Student: The target is a bacterial 4Fe-4S dicluster domain-containing protein, and its site spans helices and cysteine-bearing loops. The binder is an antibody Fv, numbered sequentially along each chain.

The target sequence is: MNRIEINRKWCKGCGICAAFCPKKVLGLDEETEKATVVNQDECIACYMCELRCPDLAIKVIKEGDK

The starting binder is: VH: QVQLVQSGAEVKKPGASVKVSCKASGYTSTPDVIHWVRQAPGQGLEWMGYILLDSGSTKYAQNFQDRVTMTRDTSISTAYMELSRLRSDDTAVYYCARDEIIDMFWIIYYWGQGTTVTVSS VL: DIVMSQSPSSLSASVGDRVTITCKSSQSLLYSKHNKNMLAWYQQKPGKSPKLLIYWGSNRASGVPDRFSGSGSGTDFTLTISSLQPEDFATYYCQQFLQTYTFGQGTKLEIK

Predicted starting complex, target first:
């Protein structure tokens, strides 16, 4: 299963990662207003969220990678 | 069918500001991102930035950073681009544009009709 | 910022000709994590909005005729039209979408 890790200390809640996720894996938490994973099973490891994050707060881990 | 309909032509004097609107319709999918791209007469396309309609977050091109403001009104699905301290070389057609998901990636695909802004003394 | 340079700035050609337009980026557009070139080609006819032709450097968008092809990788990309048709006289732009968005300055294709 592909995984997405979010460093919530670095994330400032811009929502860019959620907007560019083709599978709606990411959203914003209503309370903290920071990025959160809502559908990890749907991740296709396209890396758009990692590439676009201005805070460098997102890491995509492709299945089979460490 | 996705449509992006922009406000009408504007004539402005140097030093003024212009605010162009872009209303999205027929659009039911993400991302809710509106890009702004301009084209001076006889010149190429120049990306100005984007706004996320949902959150209002923006990303501006470096050379517009200090003069451009992008906003939105989610209740009417409309994005706005305001360019301040206009100069004659800001005379251009201003497009809004939106992505389509193509082969699982978001790529700029839908374009508004363009708004002509003329800046002259 | 990634700078995009197109060559030539303009060219004249006849119906039936094969034409080649080049695009160079100041940095590699190959994103190694998904092994795809983050480059698109657009066509713009006078008075019209741009239209997507090619994405990922070489993939034709839906409805684009087979005579259009994209090639290249990294920093050097080519758009080829194998047999020009009257409707192909337009301006062509490459565009990177790796780090924000940058268009090349355009190549105007005119009828000879």
């Amino acid at each position: 299963m592909n995984r997405i890790e979010i460093n919530r200390k670095w994330c400032k809640g811009c929502g860019i990662c959620a907007a560019f996720c083709p599978k709606k894996v990411l959203g914003l938490d209503e309370e903290t207003e920071k990025a959160t994973v809502v559908n990890q099973d749907e991740c296709i490891a396209c890396y758009m969220c990692e590439l676009r994050c201005p805070d460098l707060a997102i890491k995509v881990i492709k299945e089979g990678d460490k | 069918q996705v449509q992006l309909v922009q406000s009408g032509a504007e004539v402005k004097k140097p030093g003024a500001s212009v605010k162009v609107s872009c209303k999205a319709s027929g659009y039911t999918s993400t991302p809710d991102v509106i890009h702004w791209v301009r084209q001076a007469p006889g010149q190429g396309l120049e990306w100005m930035g984007y706004i996320l309609l949902d959150s209002g977050s923006t990303k501006y091109a470096q050379n517009f950073q200090d003069r451009v403001t992008m906003t939105r009104d989610t209740s009417i699905s409309t994005a706005y681009m305001e360019l301040s301290r206009l100069r004659s070389d800001d005379t251009a057609v201003y497009y809004c544009a939106r992505d389509e998901i193509i082969d699982m990636f978001w790529i700029i695909y839908y374009w508004g009709q363009g708004t002509t802004v003329t800046v002259s003394s | 910022d990634i700078v995009m340079s197109q060559s030539p700035s303009s060219l004249s050609a006849s119906v039936g000709d094969r034409v080649t337009i080049t695009c160079k980026s100041s940095q590699s557009l190959l994103y190694s994590k998904h092994n795809k070139n983050m480059l698109a080609w657009y066509q713009q006819k006078p008075g019209k909005s741009p239209k997507l032709l090619i994405y990922w450097g070489s993939n034709r968008a839906s409805g684009v005729p087979d005579r259009f092809s994209g090639s290249g990788s990294g920093t050097d990309f080519t758009l080829t039209i194998s047999s020009l048709q009257p409707e192909d006289f337009a301006t062509y732009y490459c565009q990177q979408f790796l780090q924000t968005y940058t268009f090349g300055q355009g190549t105007k294709l005119e009828i000879k």

Tutor: All structures and binding outcomes here are computed predictions, not assay measurements.

Student: The first step changes heavy-chain phenylalanine 105 to tyrosine. Does it retain, exceed or fall short of the starting design's binding?

Tutor: It is predicted to fall short, so the start remains the running best. In CDR-H3, Phe105 rests against target Cys46 and Met48. An added hydroxyl may suit those nonpolar neighbours poorly, but the variant cannot be placed reliably on the target, so that is only an inference.

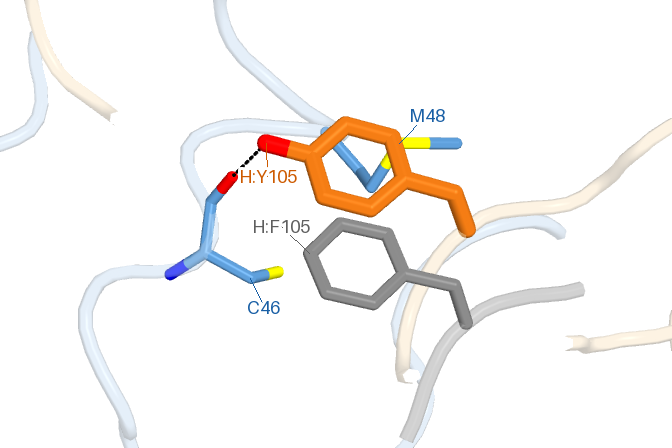
Heavy-chain phenylalanine 105 to tyrosine, with the old side chain gray, the new one orange, and target Cys46 and Met48 blue. Dashes in these pictures mark polar contacts in a single prediction; the text follows the consensus of the predictions, so the two can differ.

Student: Following heavy-chain aspartate 99 to glutamate, heavy-chain phenylalanine 105 to threonine and light-chain tyrosine 31 to phenylalanine, how does the binder compare?

Tutor: It is predicted to bind better, and all three replacements carry forward. Heavy-chain Glu99 only grazes target Phe20, as aspartate does, and Thr105 gives up phenylalanine's packing without finding a stable partner. Light-chain Phe31, in CDR-L1, keeps its ring against target Tyr47 and Leu51 while shedding a hydroxyl. That may suit the hydrophobic patch, but no single replacement can take the credit.

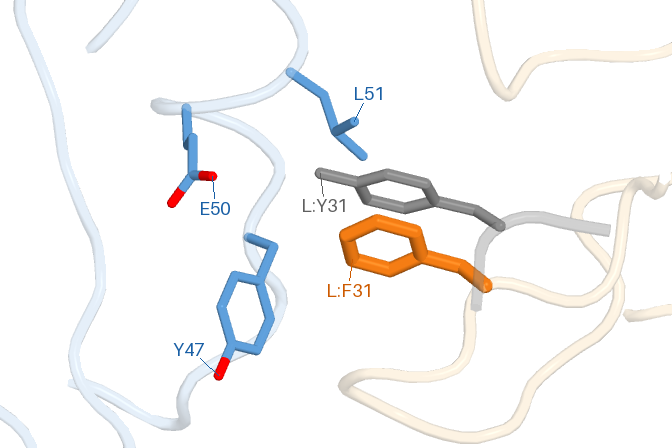
Light-chain tyrosine 31 to phenylalanine, with target Tyr47, Glu50 and Leu51.

Student: What's the binding outcome of light-chain phenylalanine 97 to tyrosine?

Tutor: A predicted improvement, which joins the running best. Either residue hydrogen-bonds to target Arg52 through its CDR-L3 backbone, so the benefit may be indirect. Heavy-chain Trp106 gains a hydrogen bond to the backbone of target Phe20, and both it and light-chain Phe31 now meet target Met48. Meanwhile, heavy-chain Tyr50 leaves target Ile16, and light-chain Lys33 loses its salt bridge to target Glu50.

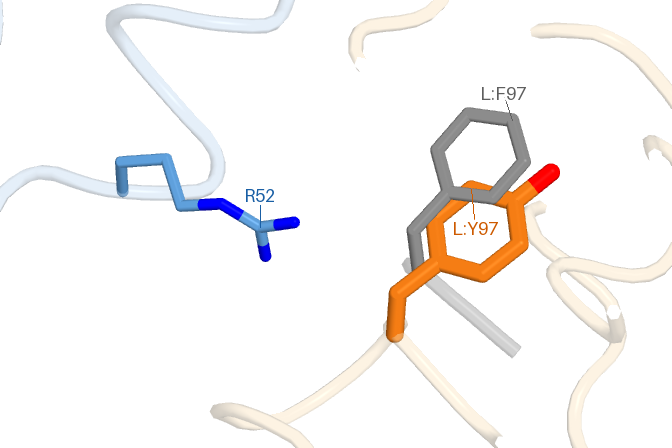
Light-chain phenylalanine 97 to tyrosine, with target Arg52.

Student: Tighter or looser after heavy-chain leucine 52 to phenylalanine?

Tutor: Far looser in the prediction, so leucine stays. In CDR-H2, Leu52 lies against target Gly15, Ile16 and Ala19, whereas the ring meets Ala19 and Phe20. Heavy-chain Ser55 loses its hydrogen bond to the backbone of target Cys14, Ser57 loses its packing there, and heavy-chain Val33 leaves Phe20. The bulkier ring probably displaces its neighbours.

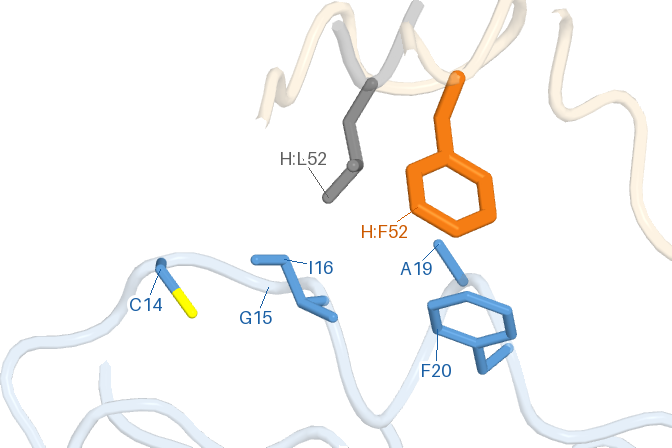
Heavy-chain leucine 52 to phenylalanine, with target Cys14, Gly15, Ile16, Ala19 and Phe20.

Student: Take light-chain histidine 34 to phenylalanine, leucine 98 to glutamate and tyrosine 101 to glutamate. Does that match, exceed or fall short of the running best?

Tutor: Its computed binding falls far short, and none is kept. Phe34 touches target Cys46 and Tyr47 but lacks histidine's hydrogen bond to the Cys46 backbone. In CDR-L3, positions 98 and 101 both lose their hydrogen bonds to target Arg52, which pairs with heavy-chain Glu99 instead. Placing acids near an arginine does not guarantee them a salt bridge, though the blame here cannot be divided.

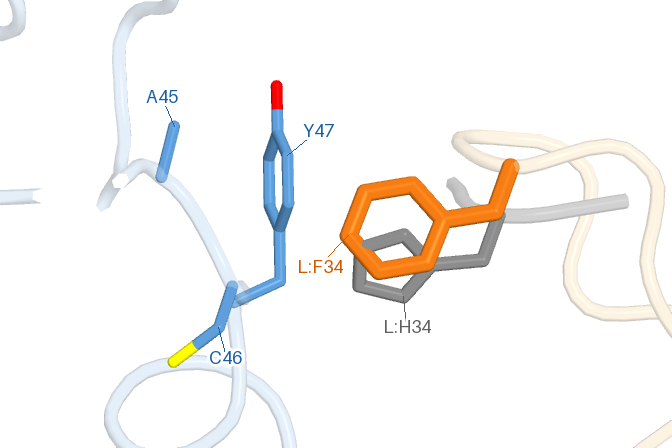
Light-chain histidine 34 to phenylalanine, with target Ala45, Cys46 and Tyr47.

Student: Following light-chain tyrosine 97 to tryptophan, how does binding compare?

Tutor: It is predicted to be worse, so Tyr97 stays. The backbone bond to target Arg52 survives, and light-chain Tyr101 gains packing there, but light-chain Phe31 and Met38 both leave target Met48. Since tyrosine also beats phenylalanine, it may be the ring that best positions these neighbours.

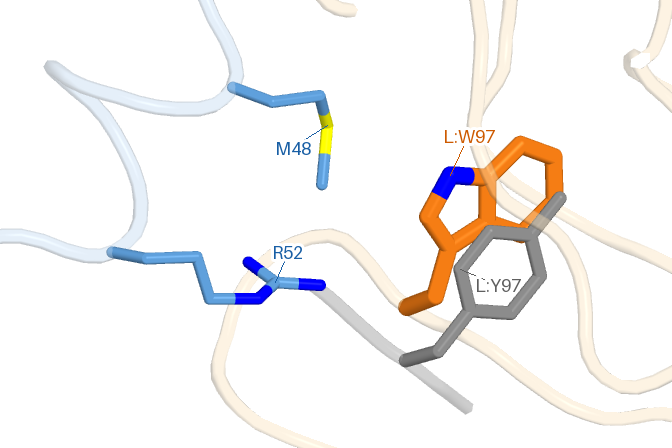
Light-chain tyrosine 97 to tryptophan, with target Met48 and Arg52.

Student: What comes of light-chain methionine 38 to aspartate?

Tutor: A large reduction in predicted binding, so methionine remains. From CDR-L1 it nestles against target Met48 and Leu51. The variant has no trustworthy bound structure, but a short, charged side chain is plausibly a poor partner for that greasy surface.

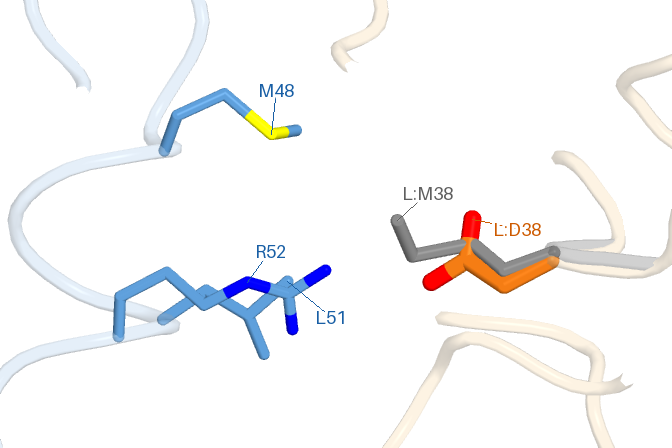
Light-chain methionine 38 to aspartate, overlaid on the earlier design's pose, with target Met48, Leu51 and Arg52.

Student: Tighter or looser after heavy-chain proline 31 to glycine, heavy-chain serine 57 to glycine and light-chain phenylalanine 31 to aspartate?

Tutor: Much looser, as modelled, and all are dropped. In the running best, heavy-chain Pro31 brushes target Ala19, Ser57 hydrogen-bonds to the backbone of target Cys14, and light-chain Phe31 covers target Tyr47, Met48 and Leu51. The variant's placement is uncertain. Glycines may slacken the loops, and aspartate puts charge beside hydrophobic residues, but these effects cannot be separated.

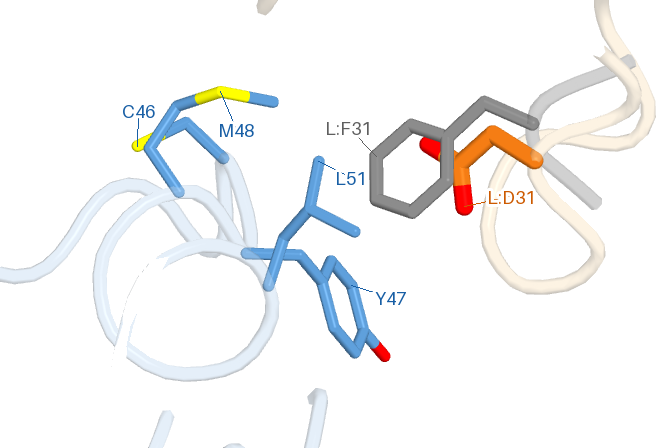
Light-chain phenylalanine 31 to aspartate, with target Cys46, Tyr47, Met48 and Leu51.

Student: Does heavy-chain leucine 52 to isoleucine retain, exceed or fall short of the running best's binding?

Tutor: It is expected to retain about the same binding, and Leu52 stays. Isoleucine loses target Gly15 but keeps Ile16 and Ala19. A similarly sized aliphatic side chain seems acceptable, and the Gly15 contact appears dispensable.

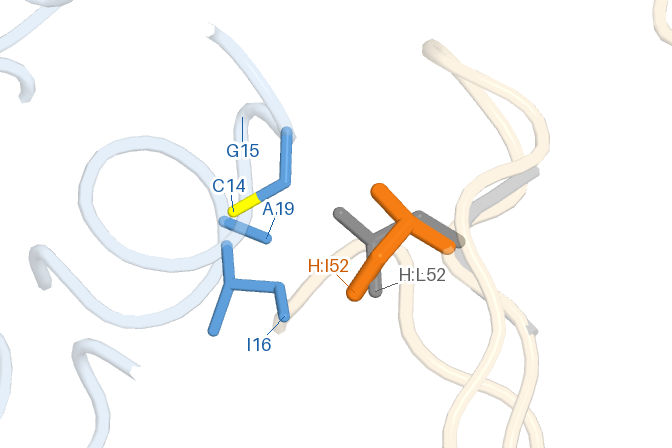
Heavy-chain leucine 52 to isoleucine, with target Cys14, Gly15, Ile16 and Ala19.

Student: And how does heavy-chain leucine 52 to methionine compare?

Tutor: It is predicted to bind worse and is not kept. Methionine touches target Ile16 and Ala19 just as isoleucine does, but the heavy-chain Ser55 hydrogen bond and Ser57 packing at target Cys14 disappear. Phenylalanine shares those losses, suggesting that longer side chains push this loop out of position.

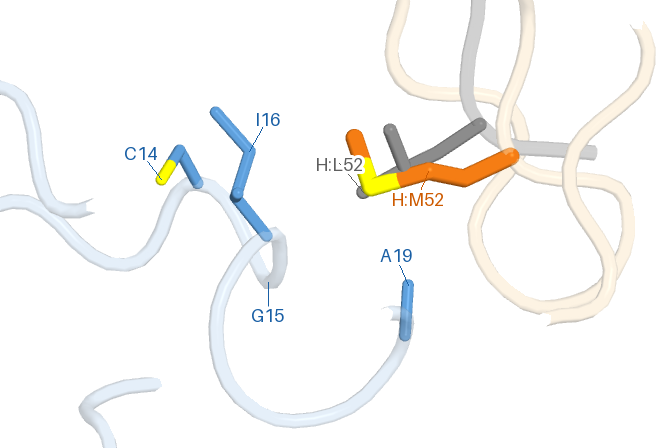
Heavy-chain leucine 52 to methionine, with target Cys14, Gly15, Ile16 and Ala19.

Student: What's the outcome of light-chain leucine 98 to isoleucine?

Tutor: A reduction in computed binding, so leucine stays. Ile98 preserves the backbone bond to target Arg52, and both it and light-chain Gln99 gain contact with target Leu51. However, light-chain Phe31 leaves target Met48. That loss may matter, but the contacts do not clearly explain the result.

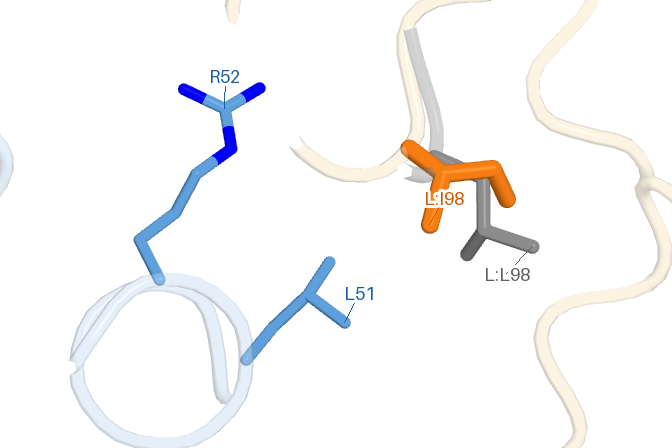
Light-chain leucine 98 to isoleucine, with target Leu51 and Arg52.

Student: Tighter or looser with heavy-chain tryptophan 106 to isoleucine?

Tutor: Far looser, by prediction, so Trp106 remains. This CDR-H3 residue presses against target Phe20, Pro22 and Met48 and hydrogen-bonds to the Phe20 backbone. Isoleucine loses Pro22 and the bond, and new contacts from heavy-chain Thr30 and Asp32 do not compensate. Tryptophan probably fits because it combines a broad ring with a hydrogen-bond donor.

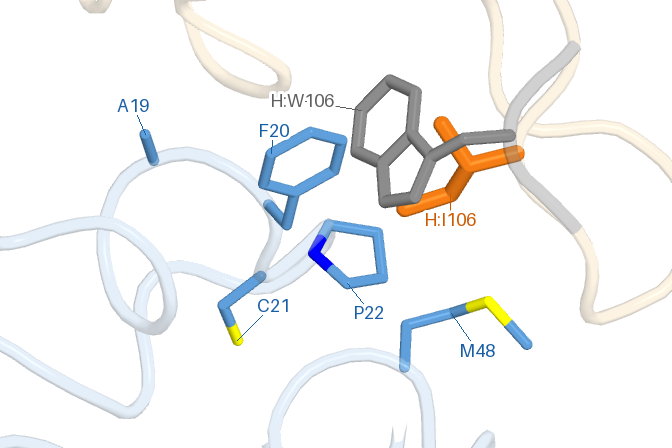
Heavy-chain tryptophan 106 to isoleucine, with target Phe20, Pro22 and Met48.

Student: Consider heavy-chain methionine 104 to isoleucine, with light-chain lysine 33 to leucine and histidine 34 to valine. Does binding hold, rise or fall?

Tutor: It is predicted to fall sharply, and none carries forward. Heavy-chain Met104 reaches target Ile44 and Cys46, while isoleucine reaches only Ile44. Light-chain Leu33 meets target Tyr47 as lysine does, and Val34 trades histidine's packing and hydrogen bond at Cys46 for contact with Tyr47. The shared retreat from Cys46 is a plausible cause, though no replacement is isolated.

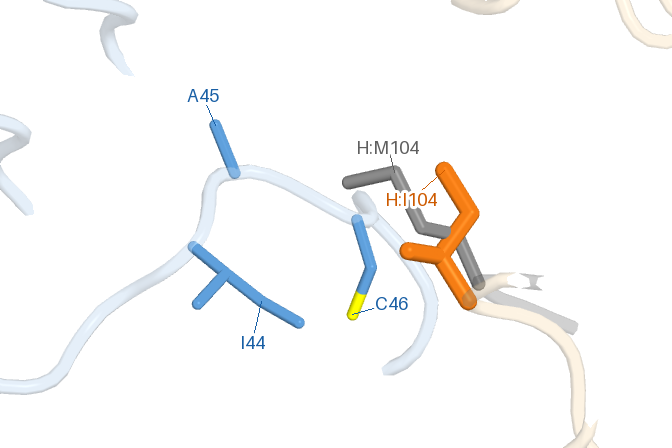
Heavy-chain methionine 104 to isoleucine, with target Ile44, Ala45 and Cys46.

Student: Following heavy-chain isoleucine 101 to phenylalanine, how does the binder compare?

Tutor: It is predicted to bind better and becomes the running best. In CDR-H3, isoleucine touches only target Pro22, whereas phenylalanine also reaches Ile44 and Cys46. The ring seems to bridge nonpolar parts of two target loops, outweighing the lost contact between light-chain Met38 and target Met48.

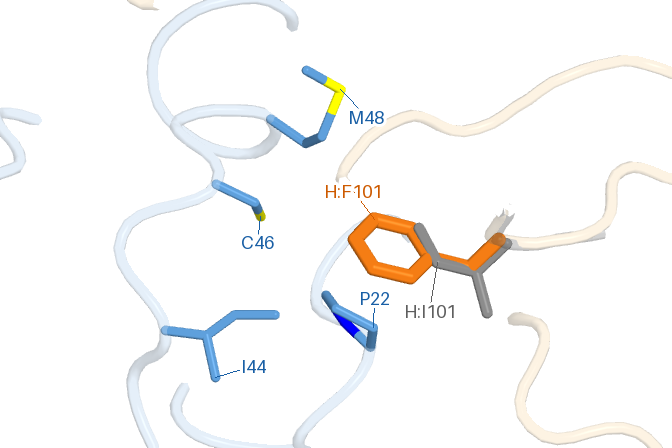
Heavy-chain isoleucine 101 to phenylalanine, with target Pro22, Ile44, Cys46 and Met48.

Student: What's the binding outcome of heavy-chain glutamate 99 to arginine?

Tutor: A large predicted reduction, so Glu99 stays. Glutamate only skims target Phe20, while arginine hydrogen-bonds to the backbone of target Ala19. Yet heavy-chain Val33 and Leu52 lose target Phe20 and Gly15 respectively, and light-chain Tyr101 loses its bond to target Arg52. The added length or reversed charge may unsettle the surrounding interface.

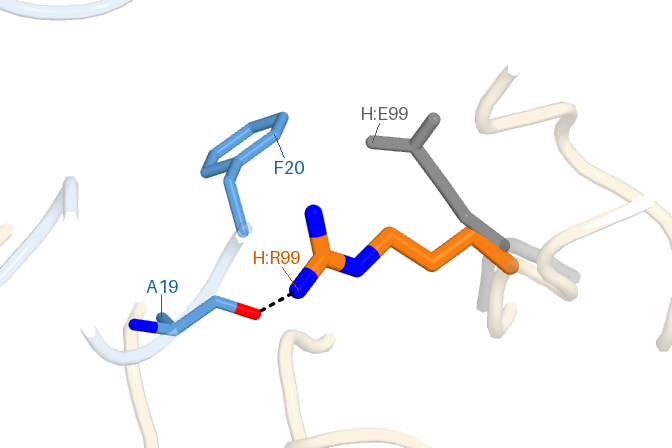
Heavy-chain glutamate 99 to arginine, with target Ala19 and Phe20.

Student: Tighter or looser after heavy-chain serine 55 to tryptophan, phenylalanine 101 to threonine and tryptophan 106 to leucine?

Tutor: Looser, as computed, so the running best stands. Trp55 exchanges serine's bond to target Cys14 for packing against Gly15, Ala18, Ala19 and Leu28. Thr101 keeps only target Pro22, while Leu106 loses Pro22 and the bond to target Phe20. The new packing apparently fails to repay those losses, although each replacement's share is unknown.

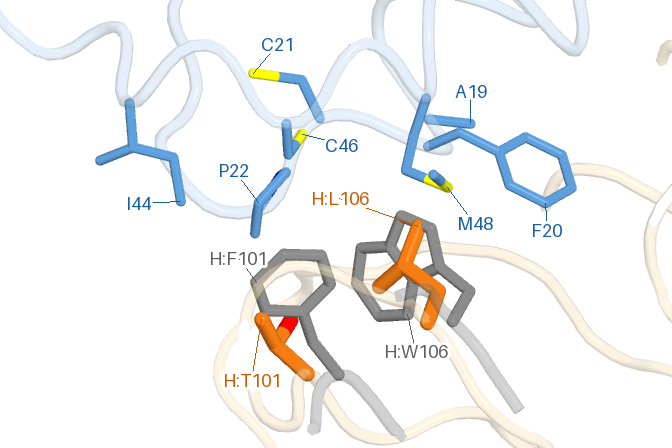
Heavy-chain tryptophan 106 to leucine and phenylalanine 101 to threonine, with target Phe20, Pro22, Ile44, Cys46 and Met48.

Student: Which design is best overall?

Tutor: The one with heavy-chain Glu99, Phe101 and Thr105 and light-chain Phe31 and Tyr97. It is predicted to bind far better than the start, and its interface is modelled with confidence.

Its sequence is: VH: QVQLVQSGAEVKKPGASVKVSCKASGYTSTPDVIHWVRQAPGQGLEWMGYILLDSGSTKYAQNFQDRVTMTRDTSISTAYMELSRLRSDDTAVYYCAREEFIDMTWIIYYWGQGTTVTVSS VL: DIVMSQSPSSLSASVGDRVTITCKSSQSLLFSKHNKNMLAWYQQKPGKSPKLLIYWGSNRASGVPDRFSGSGSGTDFTLTISSLQPEDFATYYCQQYLQTYTFGQGTKLEIK

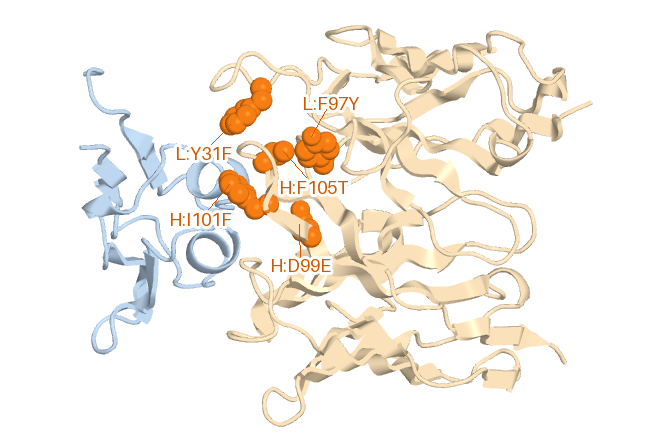
The whole final complex, with the target pale blue, the binder pale orange, and side chains that differ from the start as orange spheres.

Student: So what does this target want from a binder?

Tutor: The predictions favor well-fitted hydrophobic packing, supported by hydrogen bonds to the target's backbone. On the heavy chain, that means an aromatic Phe101 across target Pro22, Ile44 and Cys46, with Met104 alongside, and Trp106 offering both a ring and a donor to target Phe20. Heavy-chain position 52 suits leucine or isoleucine, with small, polar Ser55 and Ser57 bonding to target Cys14.

On the light chain, they favor nonpolar Phe31 and Met38 at the patch around target Leu51, and tyrosine at 97. His34 bonding to target Cys46 and Tyr101 bonding to target Arg52 also look worth keeping, though that evidence comes from combined replacements.

They disfavor charge against the hydrophobic patch, longer side chains at heavy-chain 52, arginine at heavy-chain 99 and aliphatic substitutes for heavy-chain Trp106. Be wary, too, of replacements that gain a local contact while pulling neighbouring residues off the target.